The target was a HicA family addiction module toxin.

Target sequence: MTKLPVVSGKDVIKALNRAGFYIHHQKGSHVTLRKKEDVKVRVVVPLHRVIKRGTLRSIIKDAGLSVEEFIELLRG

Starting minibinder sequence: QPMTDDELLIAAIRAEGRIAARFKAALQSGRYTKAELRELRREFRRVRDGFSQGSPDDRRFFRNSVNEWIAELDRLLAQ

Predicted structure:
């Protein structure tokens, strides 16, 4: 029963950066991150103050993370 | 108009990312020199040391993030 947290785009970017992602490109209010160890892995994160739950779920999946792993990365 | 703490951190991570993209491109090409790697390391150090206005937590986060890139460059330069 692991609930998705309420997070901002900044929070997501910080968590993904801890997971070995870096910002590859920014276009408007969206940033594309790539995984350092496998640059074919690409995730797009909107710079919203609140990320919609469905969008967050997709981001976590595309990053290859479990929800639990993502929550631990939010904590640092 | 002063930037918010969030805007400052995102700008710093974007600057880091631009250097990281060049580094990854050099690695993928297989055609890089130690001089080029030293330049990339210098640029990472510059963005790390130049991020002074974010919150203490954001500054620590960013410094740690950049230091991982620098450590990888140090390993390659030591070869």
């Amino acid at each position: 029963m692991t609930k998705l947290p309420v997070v901002s785009g900044k929070d997501v970017i910080k968590a993904l950066n801890r997971a070995g992602f870096y910002i590859h490109h920014q276009k408007g209010s969206h940033v594309t991150l790539r995984k350092k160890e496998d640059v074919k892995v690409r995730v797009v994160v909107p710079l919203h103050r609140v990320i919609k739950r469905g969008t967050l779920r997709s981001i976590i999946k595309d990053a290859g993370l479990s929800v639990e792993e993502f929550i631990e990365l939010l904590r640092g | 108009q002063p930037m918010t703490d969030d805007e400052l951190l995102i700008a710093a991570i974007r600057a880091e990312g631009r250097i990281a993209a060049r580094f990854k491109a050099a690695l993928q090409s297989g055609r890089y020199t130690k001089a080029e790697l030293r330049e990339l390391r210098r640029e990472f150090r510059r963005v790390r040391d130049g991020f002074s206005q974010g919150s203490p937590d954001d500054r620590r986060f960013f410094r740690n993030s950049v230091n991982e890139w620098i450590a990888e460059l140090d390993r390659l330069l030591a070869q």

All structures and changes in binding were computed predictions, not measurements.

With K24V, the binder was predicted to hold the target far less tightly than the starting design, which remained the incumbent. K24, on the binder's first helix, had rested against target Y22 and V39 and donated a hydrogen bond to the backbone of target K36. The mutant could not be placed on the target with confidence. Valine's side chain cannot form hydrogen bonds, so the loss of a polar anchor was a plausible cause.

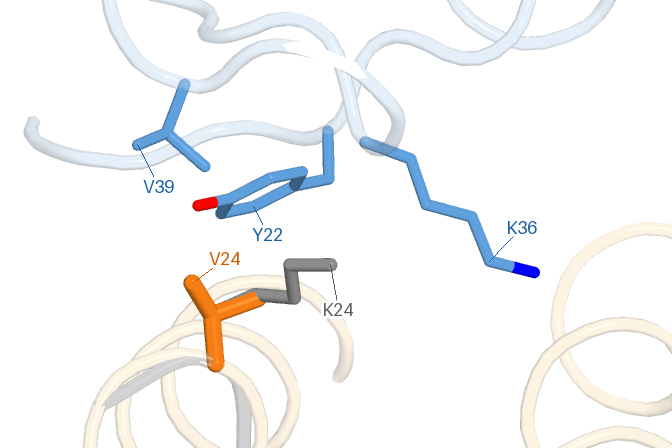
K24V laid onto the earlier design's pose, with the old side chain in gray, the new one in orange, and target Y22, K36 and V39 in blue. These views use one predicted model apiece and draw its polar contacts as dashes; a bond that most other predictions lack is treated as absent in the text.

L9F improved predicted affinity over the starting design, and this mutant became the incumbent. Like the leucine before it, the first-helix phenylalanine lay against target K10 and K14, while neighboring binder I10 gained a contact with target L47. Lysine carries its charge at the end of a long hydrocarbon stem, and a broad aromatic ring may have covered those stems better than leucine did.

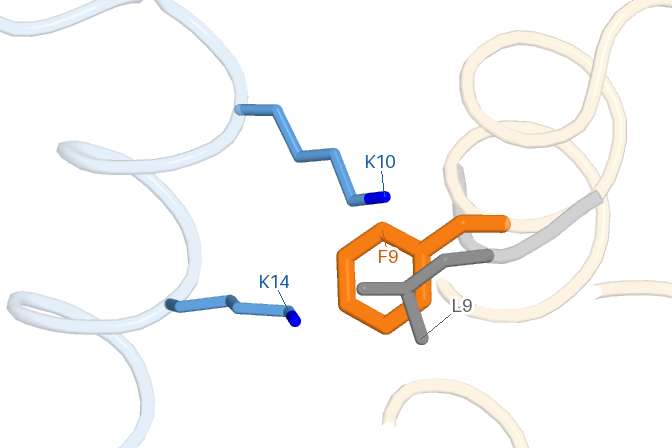
L9F beside target K10 and K14.

As a result of D58L, modelled affinity fell, and the L9F design was kept. On the binder's third helix, D58 had formed salt bridges with target K10 and K14. Leucine made no lasting contact, and the binder adopted a different pose, suggesting that the charge pairing had helped to set its orientation.

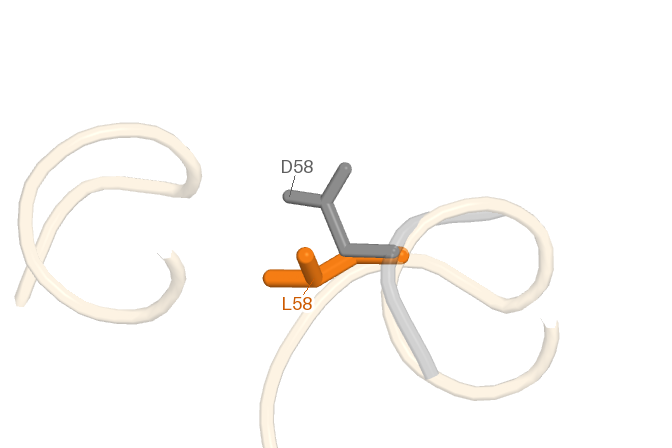
D58L with the old binder laid onto the new pose and no target residue near enough to draw.

The E68R mutant was predicted to bind far more tightly than the incumbent and replaced it, giving L9F/E68R. This third-helix position exchanged a salt bridge with target K36 for a hydrogen bond to target N17, and binder R14 picked up a contact with target I23. Arginine's long reach and hydrogen-bond donors suit an asparagine partner, and may have seated the helix better than the original charge pair had.

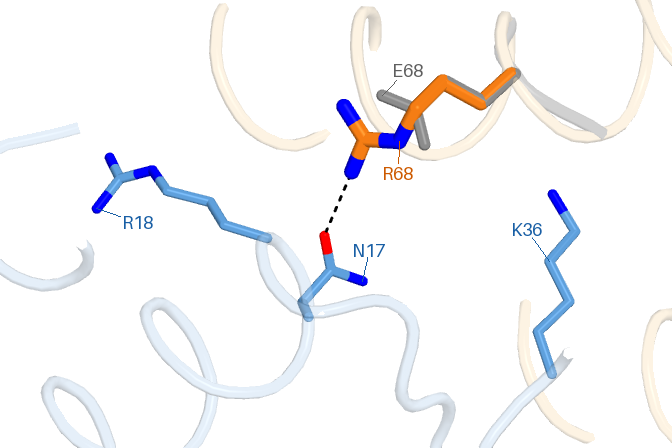
E68R among target N17, R18 and K36.

The computed effect of W69Y on binding was strongly detrimental, and the mutation was dropped. The third-helix tryptophan had touched both Y22 and K36 of the target, whereas tyrosine reached only K36. Binder K24 also lost its contact with target Y22. New contacts from binder A21 to target Y22 and from binder E16 to target N17 did not compensate. The larger indole ring was probably needed to span this patch.

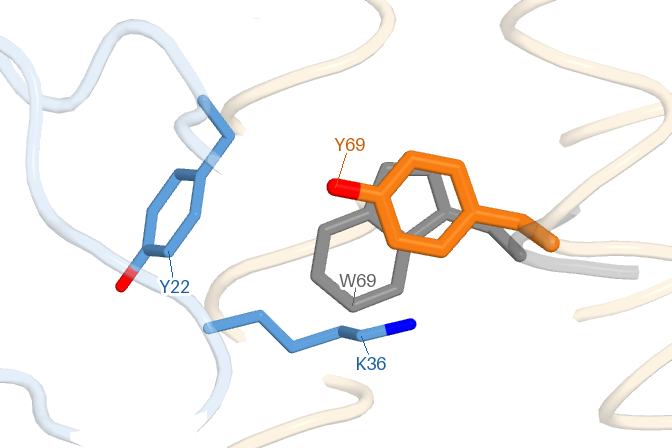
W69Y next to target Y22 and K36.

With G17R, the binder was expected to bind much more weakly, so the incumbent stood. G17, in the first helix, had only grazed target Y22 and I23, and the arginine mutant had no reliable pose. The helix probably passed too close to the target here to admit a long side chain. A residue that makes little contact can still matter for the room it leaves.

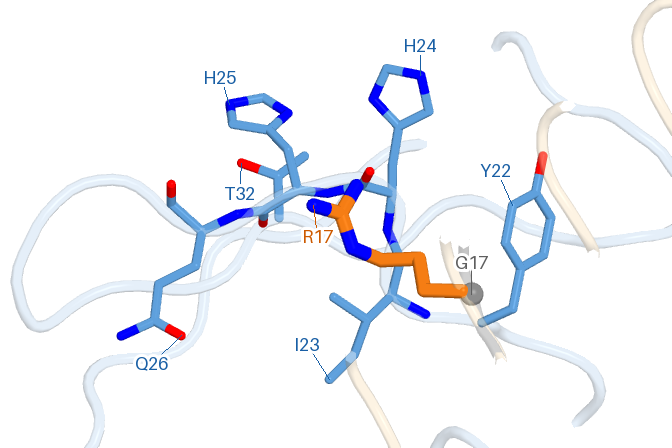
G17R laid onto the earlier design's pose, with target Y22, I23, H24, H25, Q26 and T32.

F9E sharply diminished predicted affinity relative to the incumbent, and phenylalanine was retained. Its ring had lain along target K10 and K14, whereas glutamate yielded no convincing arrangement of the complex. Although an acid might seem a natural partner for lysines, the results with leucine, phenylalanine and glutamate together suggested that this position served to cover their nonpolar stems.

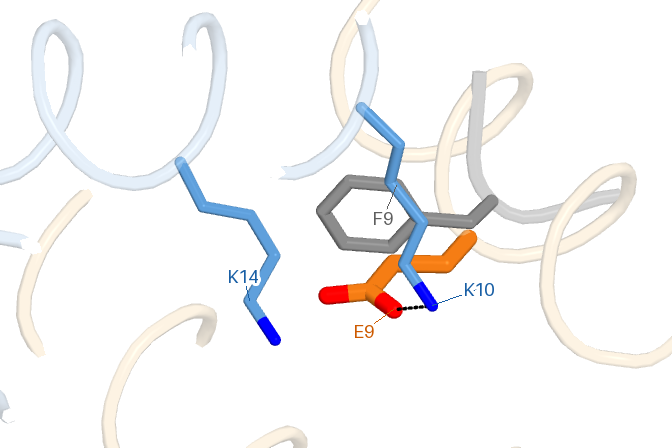
F9E beside target K10 and K14.

As a result of F61I, much of the modelled affinity was lost, and the mutant was set aside. From the third helix, F61 had spread across target K14, N17 and R18, but isoleucine touched only R18. Binder K24 also left target Y22, and binder R68 lost its hydrogen bond to target N17. A shorter, branched side chain apparently could not stand in for the flat ring.

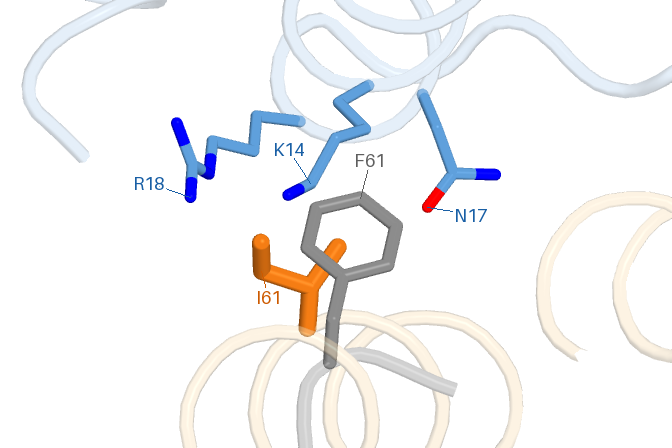
F61I with target K14, N17 and R18.

The D58L mutant, made this time from L9F/E68R, was predicted to bind far more loosely than the incumbent and was not kept. The salt bridges to target K10 and K14 again vanished, and leucine found no stable partner. The penalty in both backgrounds pointed to a need for the aspartate's charge that binder R68 did not relieve.

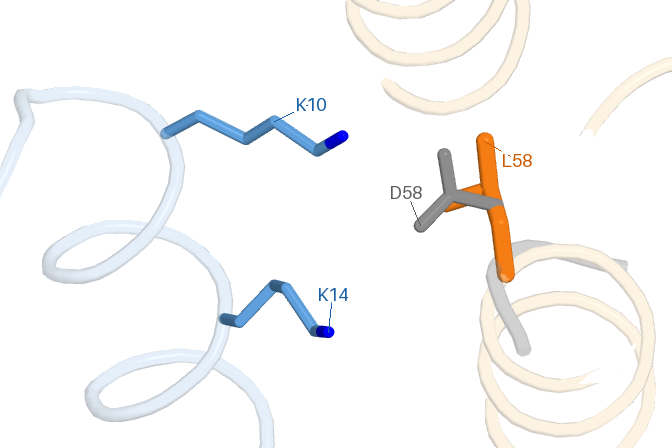
D58L near target K10 and K14.

The effect of E72A on predicted binding was severely unfavorable, leaving the incumbent in place. E72, on the third helix, had formed a salt bridge with target K36, while alanine made no persistent contact. Since E68R had already removed another acidic partner of that lysine, the remaining glutamate may have been especially valuable.

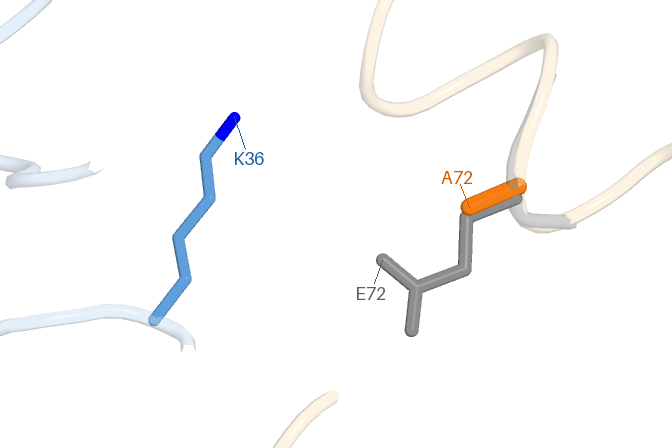
E72A near target K36.

With D6N, the binder appeared much weaker in the prediction, and aspartate stayed. Near the start of the first helix, D6 had leaned against target K10 and formed a salt bridge with it. Asparagine made only a hydrogen bond to the same lysine. Because these side chains are nearly identical in size and shape, the comparison pointed to the negative charge as the useful feature.

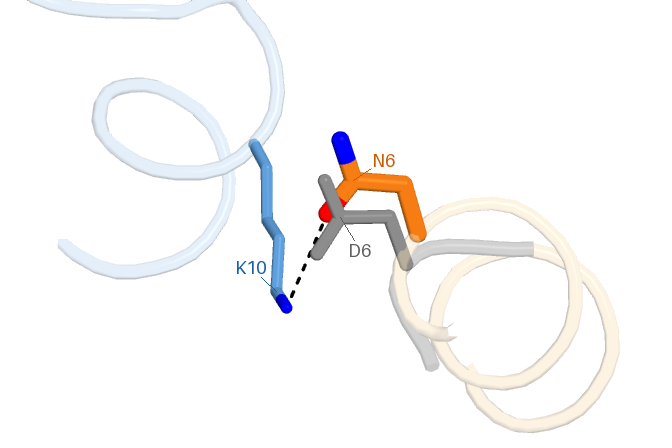
D6N beside target K10.

F61L left computed affinity far below that of the incumbent and was discarded. Like isoleucine, leucine kept the contact with target R18 but gave up target K14 and N17, and binder I10 also came away from target L47. With both aliphatic replacements faring poorly, the branching pattern seemed less important than the breadth of the aromatic ring.

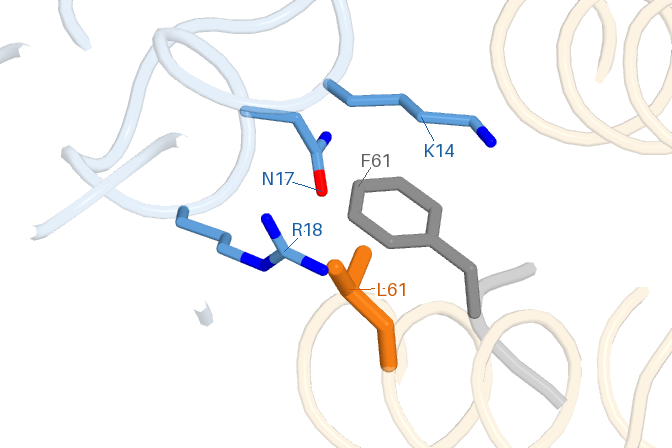
F61L with target K14, N17 and R18.

As a result of R14I, predicted affinity was neither appreciably gained nor lost, and the incumbent was unchanged. The first-helix arginine had pressed against target I23 and Q26 and hydrogen-bonded to Q26. Isoleucine preserved the packing without the hydrogen bond, while binder I10 gained a contact with target K10. Nonpolar contact may therefore have supplied most of this position's value.

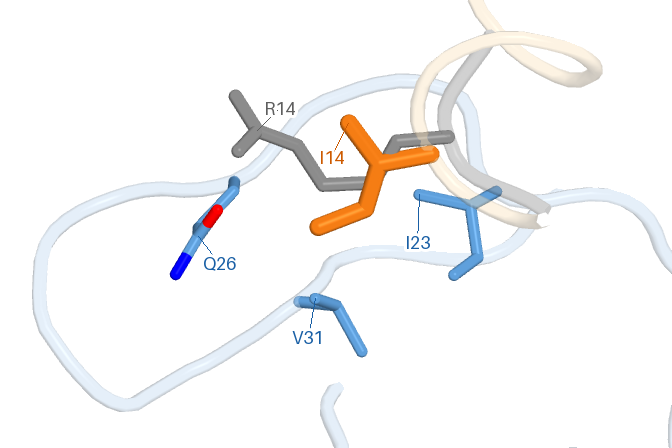
R14I among target I23, Q26 and V31.

The E16K mutant was modelled as a far looser binder than the incumbent and went no further. On the first helix, E16 had only brushed target N17. Lysine formed a hydrogen bond to it, and binder I10 and D58 added packing against target I23 and K10, respectively. However, binder R14 lost its hold on target Q26, and binder A20 parted from target Y22. Those losses, or the charge reversal near a lysine-rich surface, may have outweighed the gains.

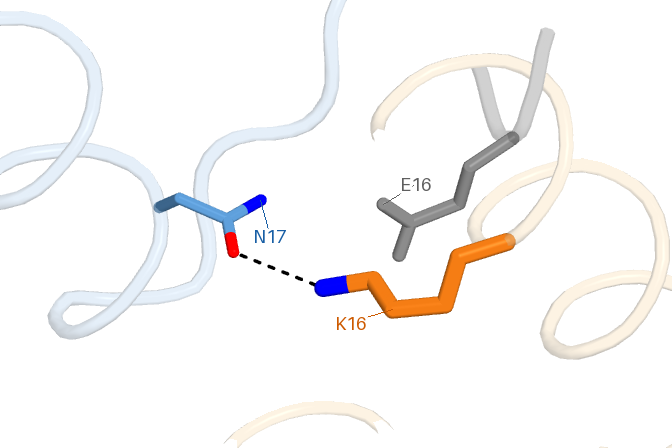
E16K beside target N17.

The predicted effect of I13M on binding was favorable, making L9F/I13M/E68R the incumbent. The binder's first-helix isoleucine had contacted target I23, and methionine kept that contact while extending to target N17. Its longer, flexible, unbranched side chain probably bridged the space between the target's strand and helix more fully.

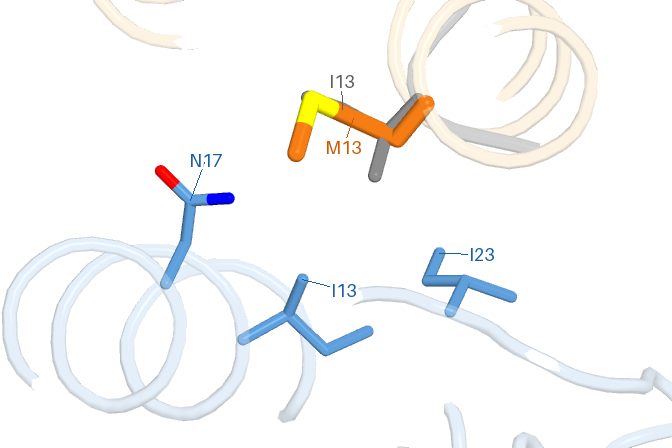
Binder mutation I13M with the target's I13, N17 and I23.

With R14K, the binder was expected to bind about as tightly as before, and arginine was retained. The new lysine reproduced both the packing against target I23 and Q26 and the hydrogen bond to Q26. Together with R14I, this suggested a tolerant position, where different side chains could offer enough hydrocarbon surface.

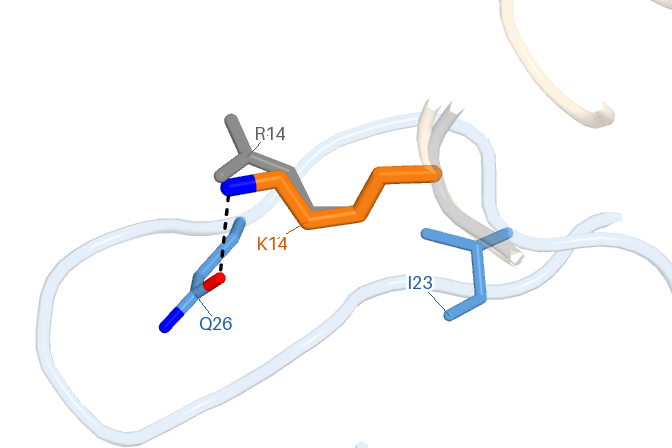
R14K next to target I23 and Q26.

M13V greatly reduced computed affinity against the incumbent, so methionine stayed. Valine still met target I23 but fell short of target N17, and binder K24 no longer rested against target K36. Methionine had now outranked both isoleucine and valine, consistent with a need for reach that these shorter, beta-branched residues could not meet.

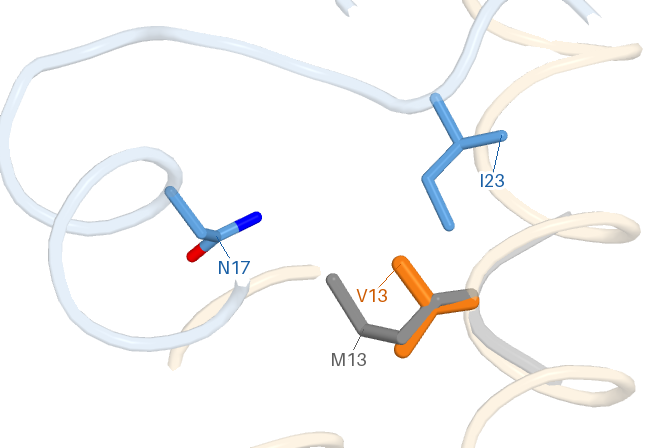
M13V with target N17 and I23.

As a result of K24D, modelled affinity hardly changed, and the incumbent kept its lysine. K24 had contacted target Y22, K36 and V39 and hydrogen-bonded to the K36 backbone. Aspartate lay against target Y22 and K36, with hydrogen bonds to Y22 and the backbone of target E37. Binder L27 and Q28 gained contacts with target E37 and V39, respectively, although binder E72 came near the like charge of E37. Set beside K24V, the result suggested that hydrogen bonding mattered more here than the sign of the charge.

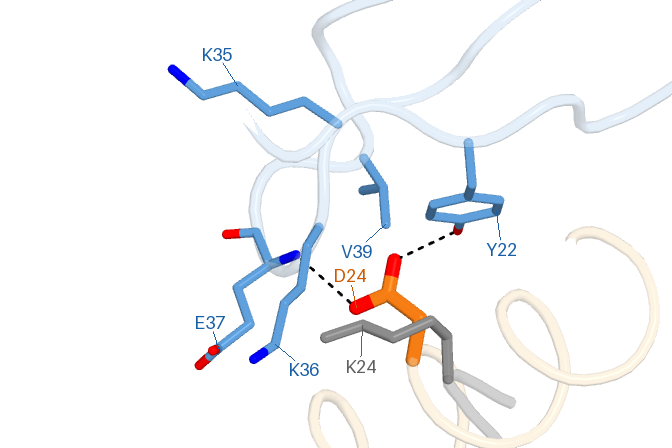
K24D among target Y22, K35, K36, E37 and V39.

The D58V mutant was predicted to bind much more loosely than the incumbent and was rejected. Valine lost the salt bridges to target K10 and K14 and made no consistent contact. The pose shifted, bringing binder D6, F9 and I10 against target L47, I13 and I23, respectively, while binder D6 lost its packing with target K10 and binder R14 let go of target Q26. As with leucine, a nonpolar side chain apparently could not replace the acidic anchor.

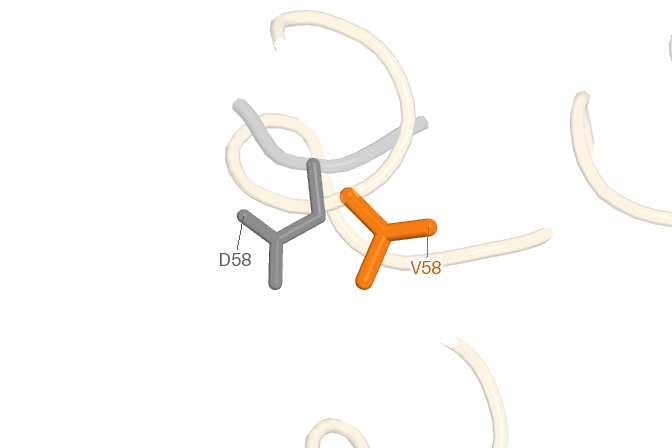
D58V with the old binder laid onto the new pose and no target residue near enough to draw.

The best design overall was L9F/I13M/E68R, which had a confidently modelled interface and was predicted to bind far better than the starting design.

Final sequence: QPMTDDELFIAAMRAEGRIAARFKAALQSGRYTKAELRELRREFRRVRDGFSQGSPDDRRFFRNSVNRWIAELDRLLAQ

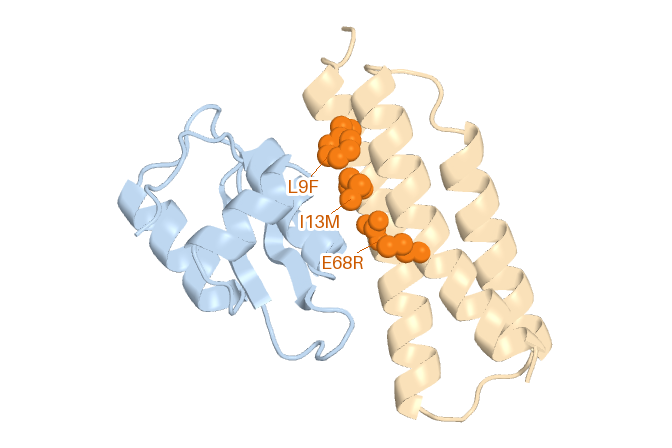
The whole final complex, with the target in pale blue, the binder in pale orange, and the side chains changed by L9F/I13M/E68R as orange spheres.

Taken together, the predictions favored a binder whose first and third helices met both the charged tips and the nonpolar stems of the target's lysines. Acids at binder positions 6, 58 and 72 paired with target K10, K14 and K36. Large aromatic residues supplied the packing, with binder F9 over target K10 and K14, binder F61 across target K14, N17 and R18, and binder W69 against target Y22 and K36. Long side chains were preferred around target N17, which binder M13 touched and binder R68 engaged through a hydrogen bond.

The predictions allowed more freedom at binder position 14, which accepted arginine, lysine or isoleucine, and at position 24, which accepted a hydrogen-bonding residue of either charge but not valine. They disfavored neutralizing the acidic anchors, shrinking the side chains at positions 13, 61 or 69, and placing an acid at position 9, a lysine at position 16 or a bulky residue such as arginine in place of binder G17.